Minibinder mutations against a Halobacillus toprim domain-containing protein

The binder covered a surface of the target, a toprim domain-containing protein from Halobacillus, made up of one face of a helix, the loop and strand that follow it, and the end of another helix with its adjoining loop. Hydrophobic side chains lay there among lysines, an arginine and exposed backbone groups.

Target sequence: MDIGKPNSIHHFESPINALSYWSIKKGKLQDTRLVSMSGLKRQTMVDEIKRMGKEGLKVNQITFCTDNDNAGREFAHKYNKLFVKVKSSVYLPMQKDWNEELNMNTKNKSVSRKEINYKE

Starting minibinder, 76 residues: QTRPFQVTLGGETLTGTMAKNSYANQIVMIVPILGEEFSKSDKEFLRKMSKRILKTSKRKDERRLARMVLKYLKNQ

Folding the sequences together gives this model.
Amino acid sequence: MDIGKPNSIHHFESPINALSYWSIKKGKLQDTRLVSMSGLKRQTMVDEIKRMGKEGLKVNQITFCTDNDNAGREFAHKYNKLFVKVKSSVYLPMQKDWNEELNMNTKNKSVSRKEINYKE
Amino acid sequence: QTRPFQVTLGGETLTGTMAKNSYANQIVMIVPILGEEFSKSDKEFLRKMSKRILKTSKRKDERRLARMVLKYLKNQ
């Protein structure tokens, strides 16, 4: 799913999580592609970066938006720490995953939304 | 409009600067993720991007990165 003319990429574990993230951020996302790895898959992540290049799109930032469980955190930090000069970040939900985060926000719509930002 | 980059390939490390929106970004992202475990498809992509950089970029350091990648792939 593309917002504007993408020059960045966000990686998710599933399409439902990507759509949930998009719903939570409603109108605040700019120039990014949201993609599902369909799990925690290194080669799928690389192939989506390659796909952007094949389409003539340049990528200047990568964001890891995995589930907030041990496996998701481990995957996100493993690849984020490999980057020396690449602009990258780990940005996880406060709940177990982005779909649960959306469900919690929906229940609390009369209360201010929480903003979740884990920049390392 | 520029950012620093660092990439290690074949035991050699290149540092420099690139435009924020450069095809060099895809190279500097993909190489550390794969750790030189490149498939045929990955090598073809790296070759194509490097040739595109040499065709379109006037930036010395981006061109040096492209030449480094092509030299590495020739020796594989």

In the starting design, the binder's first helix lay across the hydrophobic patch around target V46, I49 and F83 and reached the target loop from G56 to N60. Its second helix ran along the target helix from Q43 to K54, and its first strand touched target N60 and K85. Each candidate was made from, and compared with, the best design so far, called the parent sequence. All structures and outcomes were computed predictions, judged at the interface, and none was measured.

Candidate 1. Q6R, when placed in the parent sequence, shifted predicted binding unfavorably. Q6, in the binder's first strand, only grazed target V84 and K85, and the arginine grazed K85 alone. Binder M29 gained a contact with target F83. A positive charge beside a lysine may have been unwelcome, although such light contacts offered little explanation.

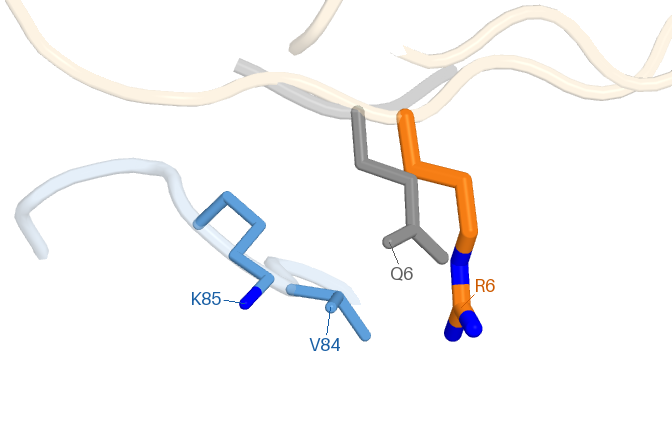
Q6R near target V84 and K85, with the old side chain in gray, the new one in orange and target residues in blue. In every panel, a dashed line is a polar contact in that particular model; the description keeps to bonds found in a majority of the models.

Candidate 2. For the Y23R variant, predicted binding deteriorated sharply. Y23, in the binder's first helix, had hydrogen-bonded to the backbone of target G56 and rested against G56 and K58. With arginine, the binder could not be placed reliably on the target. Trading an aromatic ring for a positive charge next to target K58 was a plausible cause.

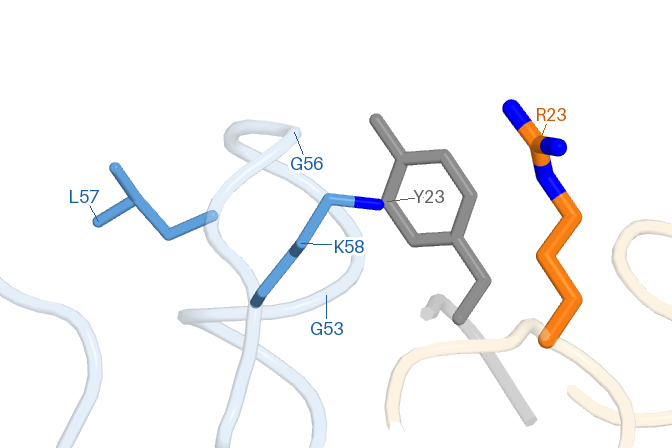
Y23R with target G53, G56, L57 and K58.

Candidate 3. The binder bearing Y23D was predicted to engage the target far less tightly than the parent sequence did. Again no dependable binding mode emerged, so the aspartate's contacts were unknown. Its short side chain presumably could not replace the broad ring that had lain against the target loop.

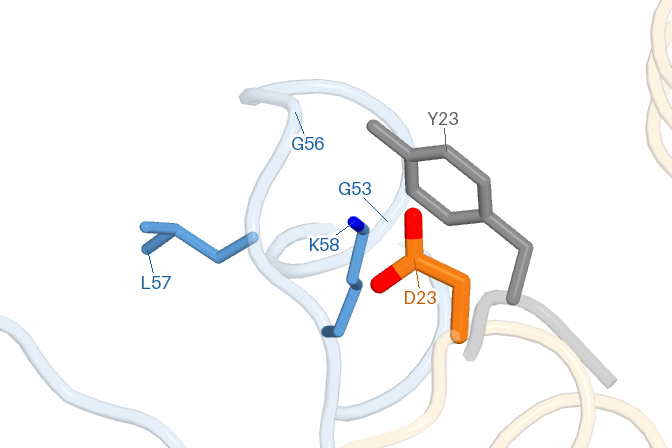
Y23D laid onto the parent's pose, beside target G53, G56, L57 and K58.

Candidate 4. Carrying R52G, the design was expected to be a much weaker binder than the parent sequence. R52, in the binder's second helix, had hydrogen-bonded to the backbone of target G53, whereas glycine made no lasting contact. Binder Y23 also lost its hold on target G56, and binder Q26 left target I49, although binder M29 gained target F83. Glycine favors helices poorly and may have loosened this whole region.

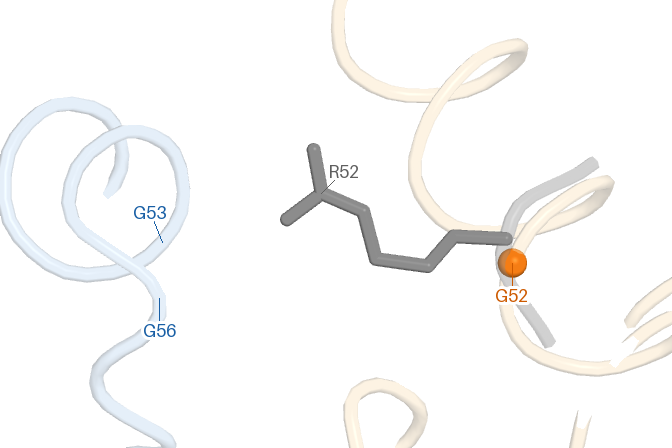
R52G with target G53 and G56.

Candidate 5. Modelled binding after P32K was better than that of the parent sequence. The proline, in the binder's first helix, had touched only target F83, while the lysine lay against both F83 and V86. Binder M29 also traded its contact with target N60 for the hydrophobic I49 and F83. Lysine's long aliphatic stem probably covered more of the patch, and removing a proline may have relaxed the helix. P32K was carried forward into the new parent sequence.

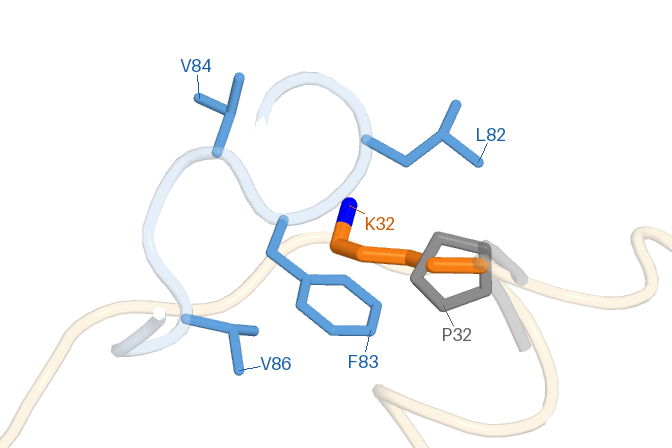
P32K with target L82, F83, V84 and V86.

Candidate 6. Introducing Y23E into this parent sequence moved computed binding in an unfavorable direction. Glutamate still leaned on target K58 but lost the tyrosine's packing and hydrogen bond at target G56. Binder Q26 also lost its bond to the backbone of target V59, and binder I30 its contact with target K50. A charge complementary to the nearby lysine apparently did not make up for the ring.

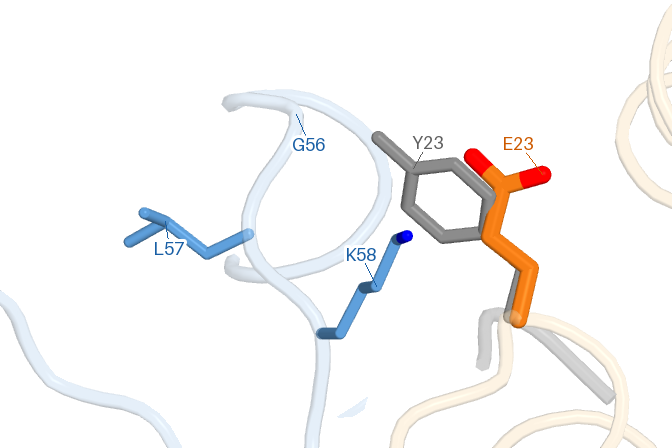
Y23E with target G56, L57 and K58.

Candidate 7. For the S22N variant, binding was predicted to fall steeply. S22, in the loop before the binder's first helix, had only brushed target K58 and V59, and asparagine kept no stable contact. Binder N21 lost its hydrogen bond to target N60, while binder P4 and V28 came away from target K85 and V86, respectively. The serine may therefore have mattered mainly for shaping the loop and positioning its neighbors.

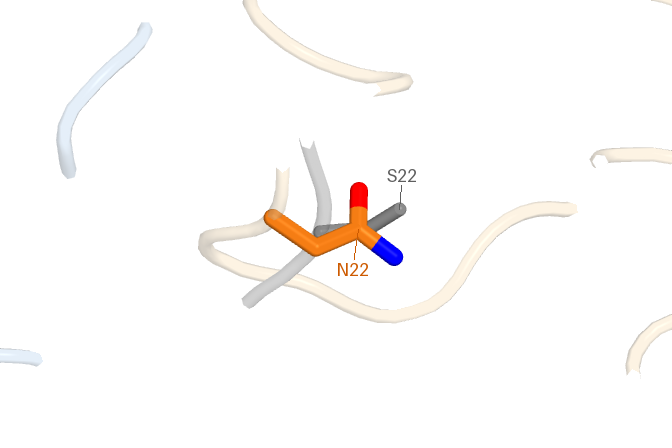
S22N with the parent binder laid onto the new pose and no target residue near enough to draw.

Candidate 8. With N21E, the modelled binder held the target much less tightly than the parent sequence did. N21, in the same binder loop, had hydrogen-bonded to target N60. Glutamate found no consistent partner, and binder M29 lost target F83. An amide can both donate and accept hydrogen bonds, so the longer glutamate, which only accepts them, was probably a poor match.

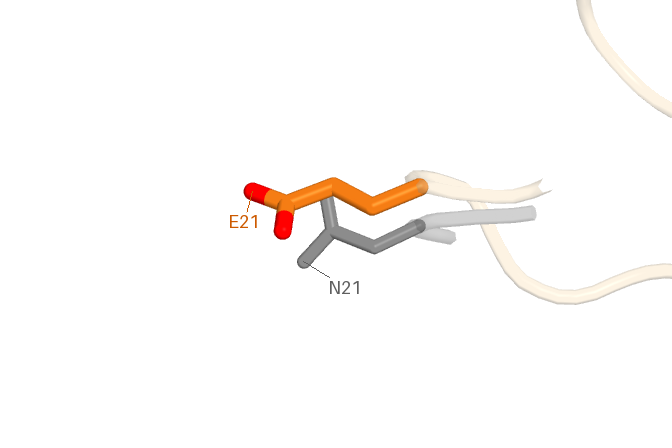
N21E with the parent binder laid onto the new pose and no target residue within drawing range.

Candidate 9. Carrying I33V, the design was predicted to bind about as well as the parent sequence. I33, in the binder's first helix, sat among target R42, M45, V46, Y79 and F83. Valine kept all these neighbors and added a hydrogen bond from its backbone to target R42. The site seemed to accept either branched hydrophobic residue, and the parent sequence kept isoleucine.

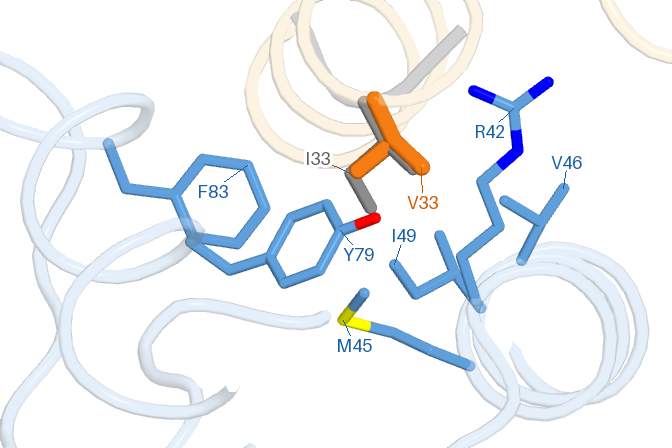
I33V with target R42, M45, V46, I49, Y79 and F83.

Candidate 10. Computed binding after E37D was roughly on par with that of the parent sequence. From the loop between the binder's first and second helices, both acids formed a salt bridge with target R42. The long, flexible arginine could probably absorb the difference in reach. The mutation was not carried forward.

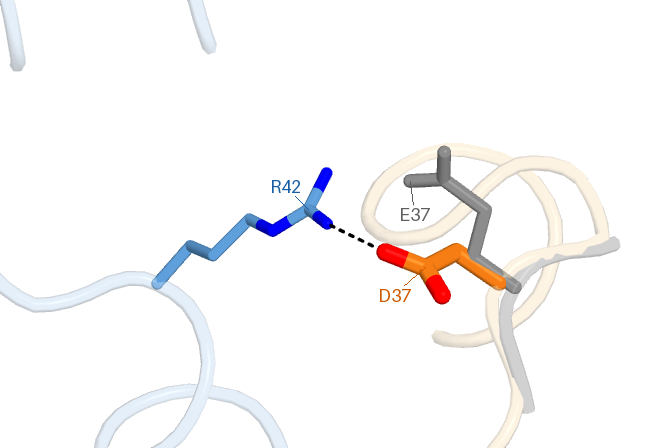
E37D with target R42.

Candidate 11. Y23D, now placed in the parent sequence containing K32, lowered predicted binding greatly. Aspartate formed a salt bridge with target K58 but gave up the contacts with target G56. Binder N25 and Q26 both lost their bonds to the backbone of target V59, and binder R52 came close to the like charge of target K58. The new ion pair seemed a poor exchange for a close fit along the loop.

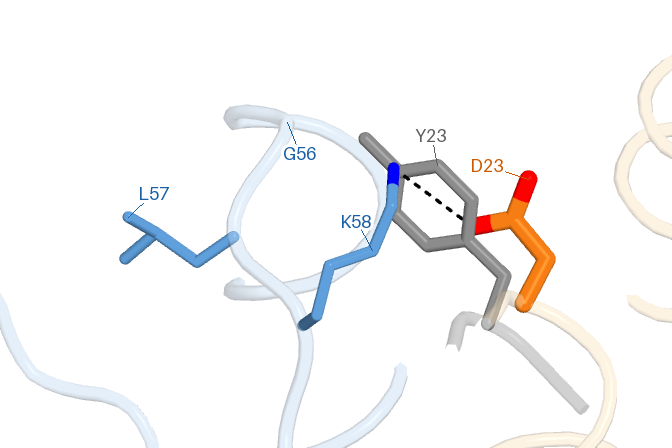
Y23D with target G56, L57 and K58.

Candidate 12. For the D42S variant, modelled binding deteriorated severely. D42, in the binder's second helix, had hydrogen-bonded to target Q43 and formed a salt bridge with target K50, despite lying near the acidic target D47. The serine variant gave no trustworthy pose. A short, neutral hydroxyl presumably could not stand in for the carboxylate.

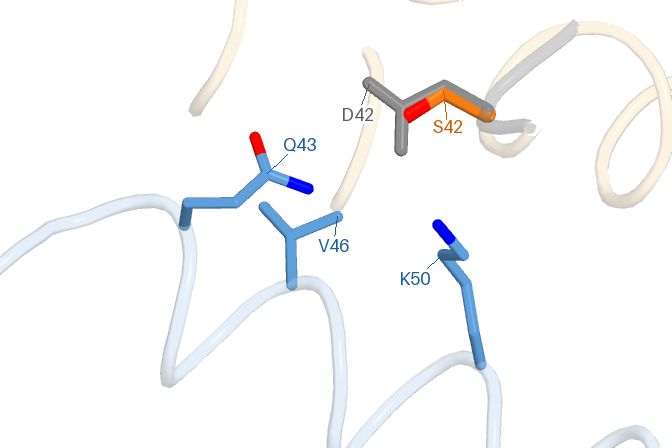
D42S laid onto the parent's pose, beside target Q43, V46 and K50.

Candidate 13. The binder bearing F45L was expected to engage the target far more loosely than the parent sequence did. F45, in the binder's second helix, had lain over target K50, G53 and K54, and with leucine the binder's placement became uncertain. A glycine flanked by lysine stems leaves a shallow hollow on a helix, which a flat ring probably filled better than the smaller, branched leucine.

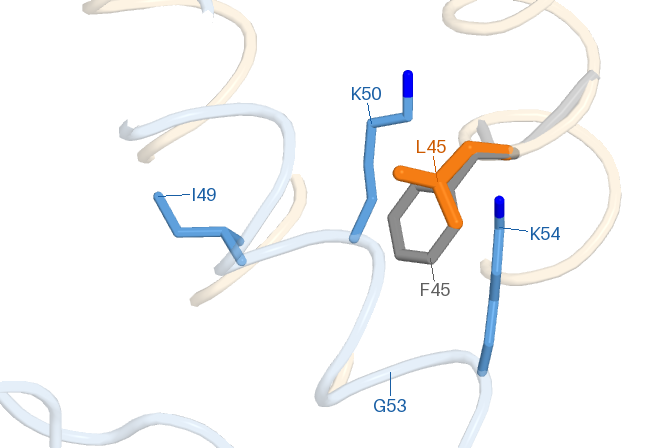
F45L laid onto the parent's pose, beside target I49, K50, G53 and K54.

Candidate 14. Carrying Y23N, the design was a weaker predicted binder than the parent sequence. Asparagine touched target K58 but not G56. Binder N21 gained contact with target K58 while losing its bond to target N60, and binder N25 and Q26 lost theirs to the backbone of target V59. Since a neutral replacement also fell short, the missing tyrosine seemed a likelier common cause at this position than charge.

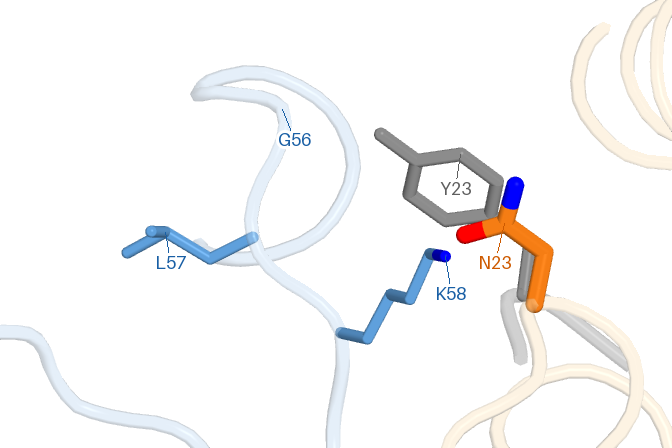
Y23N with target G56, L57 and K58.

Candidate 15. Predicted binding after Q26F was far worse than that of the parent sequence. Q26, in the binder's first helix, had contacted target I49, K58 and V59 and hydrogen-bonded to the backbone of target L57 and V59. Phenylalanine extended the packing to target M52, G53 and L57 but could form neither bond. Binder Y23, M29 and I30 each lost some packing too. The ring may have crowded its neighbors while leaving the target's backbone groups unpaired.

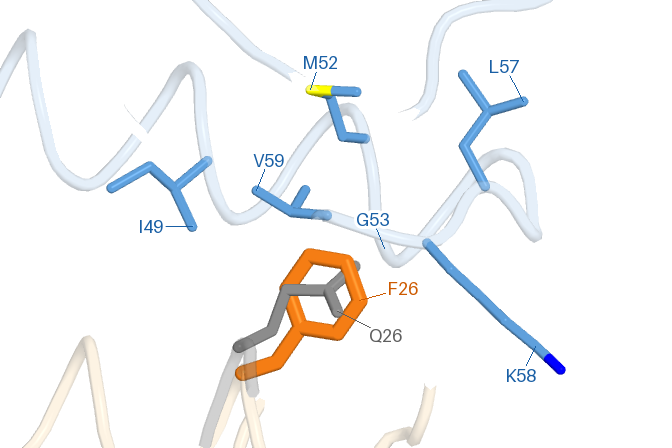
Q26F with target I49, M52, G53, L57, K58 and V59.

Candidate 16. D42G, placed in the parent sequence, caused a large drop in computed binding. Glycine removed the side chain that had linked target Q43 and K50, and no convincing pose remained. Added helix flexibility may have contributed, but the similar result with serine pointed to the lost carboxylate.

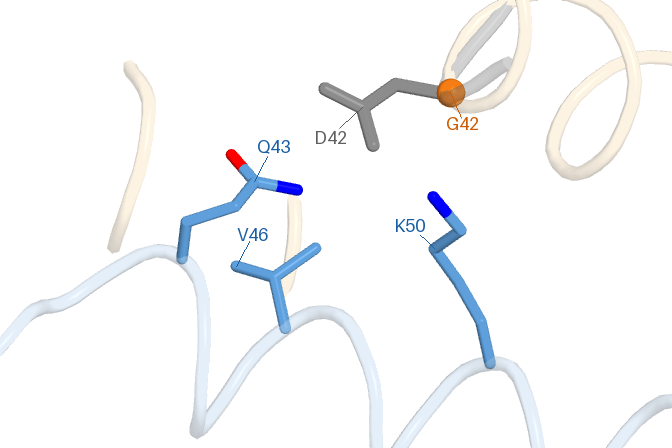
D42G laid onto the parent's pose, beside target Q43, V46 and K50.

Candidate 17. For the Q26V variant, binding was predicted to be much poorer. Of the glutamine's contacts, valine kept only the packing against target V59, and binder M29 lost target I49. A small and a large hydrophobic residue had now fared alike, suggesting that the hydrogen bonds to the target backbone mattered more here than bulk.

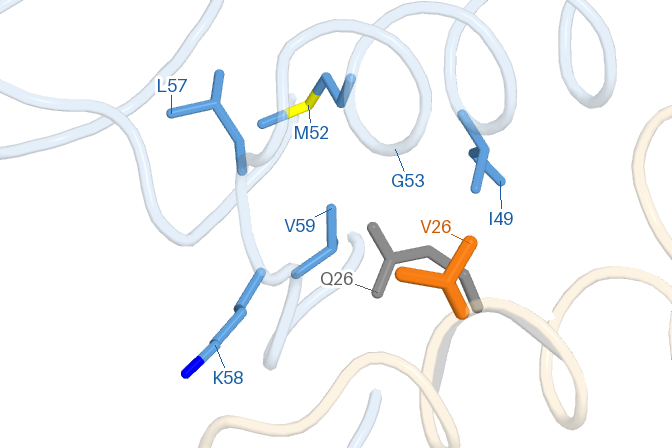
Q26V with target I49, M52, G53, L57, K58 and V59.

Candidate 18. The binder bearing Q26N was predicted to engage the target more tightly than the parent sequence did. Asparagine kept the bonds to the backbone of target L57 and V59 and the packing against I49 and V59, giving up only K58. Binder K32 gained a hydrogen bond to the backbone of target V84. Binder P4 and V28 lost their contacts with target K85 and V86, and binder R52 its bond to target G53. The shorter amide may have let the first helix seat better while still satisfying the target loop. Q26N was kept.

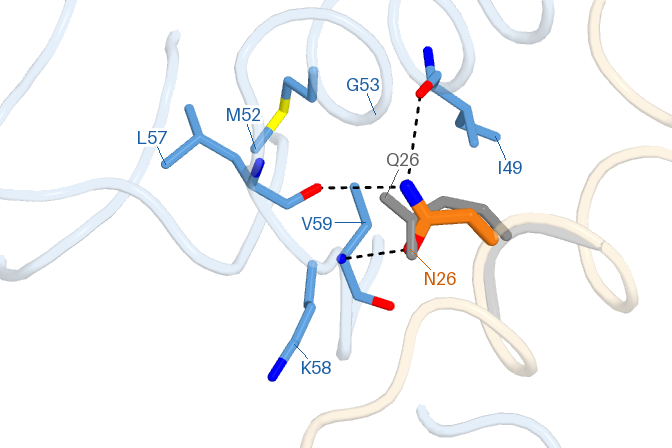
Q26N with target I49, M52, G53, L57, K58 and V59.

The best design overall combined P32K and Q26N. It was predicted to bind better than the starting design, and its interface was modelled with confidence.

Final sequence: QTRPFQVTLGGETLTGTMAKNSYANNIVMIVKILGEEFSKSDKEFLRKMSKRILKTSKRKDERRLARMVLKYLKNQ

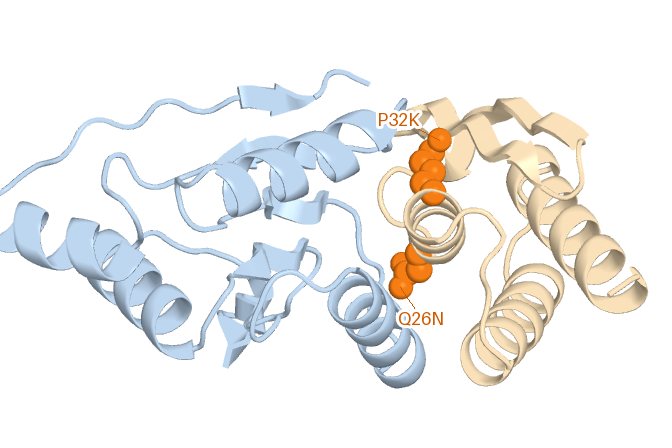
The whole final complex, with the target in pale blue, the binder in pale orange and the side chains from Q26N and P32K as orange spheres.

The predictions favored a binder whose first helix paired with the backbone of the target loop while covering the neighboring hydrophobic patch. At the loop, this meant tyrosine at binder position 23 and an amide at 26, preferably asparagine, supported by N21 and S22. Over the patch, lysine was preferred to proline at binder position 32, and either isoleucine or valine served at 33. Binder N25, M29, I30 and L34 also made contacts but were never varied.

In the binder's second helix, the predictions favored aspartate at 42 facing target Q43 and K50, phenylalanine at 45 over target G53, and arginine over glycine at 52, although that arginine's hydrogen bond was absent from the final design. Either acid at binder position 37 suited target R42. The changes to avoid were hydrophobic residues at binder position 26, charged or small polar replacements for Y23, arginine at 6, glutamate at 21, asparagine at 22, and smaller side chains at 42, 45 and 52. Neither a new salt bridge nor wider packing improved predicted binding when it came at the cost of hydrogen bonds to the backbone of the target loop.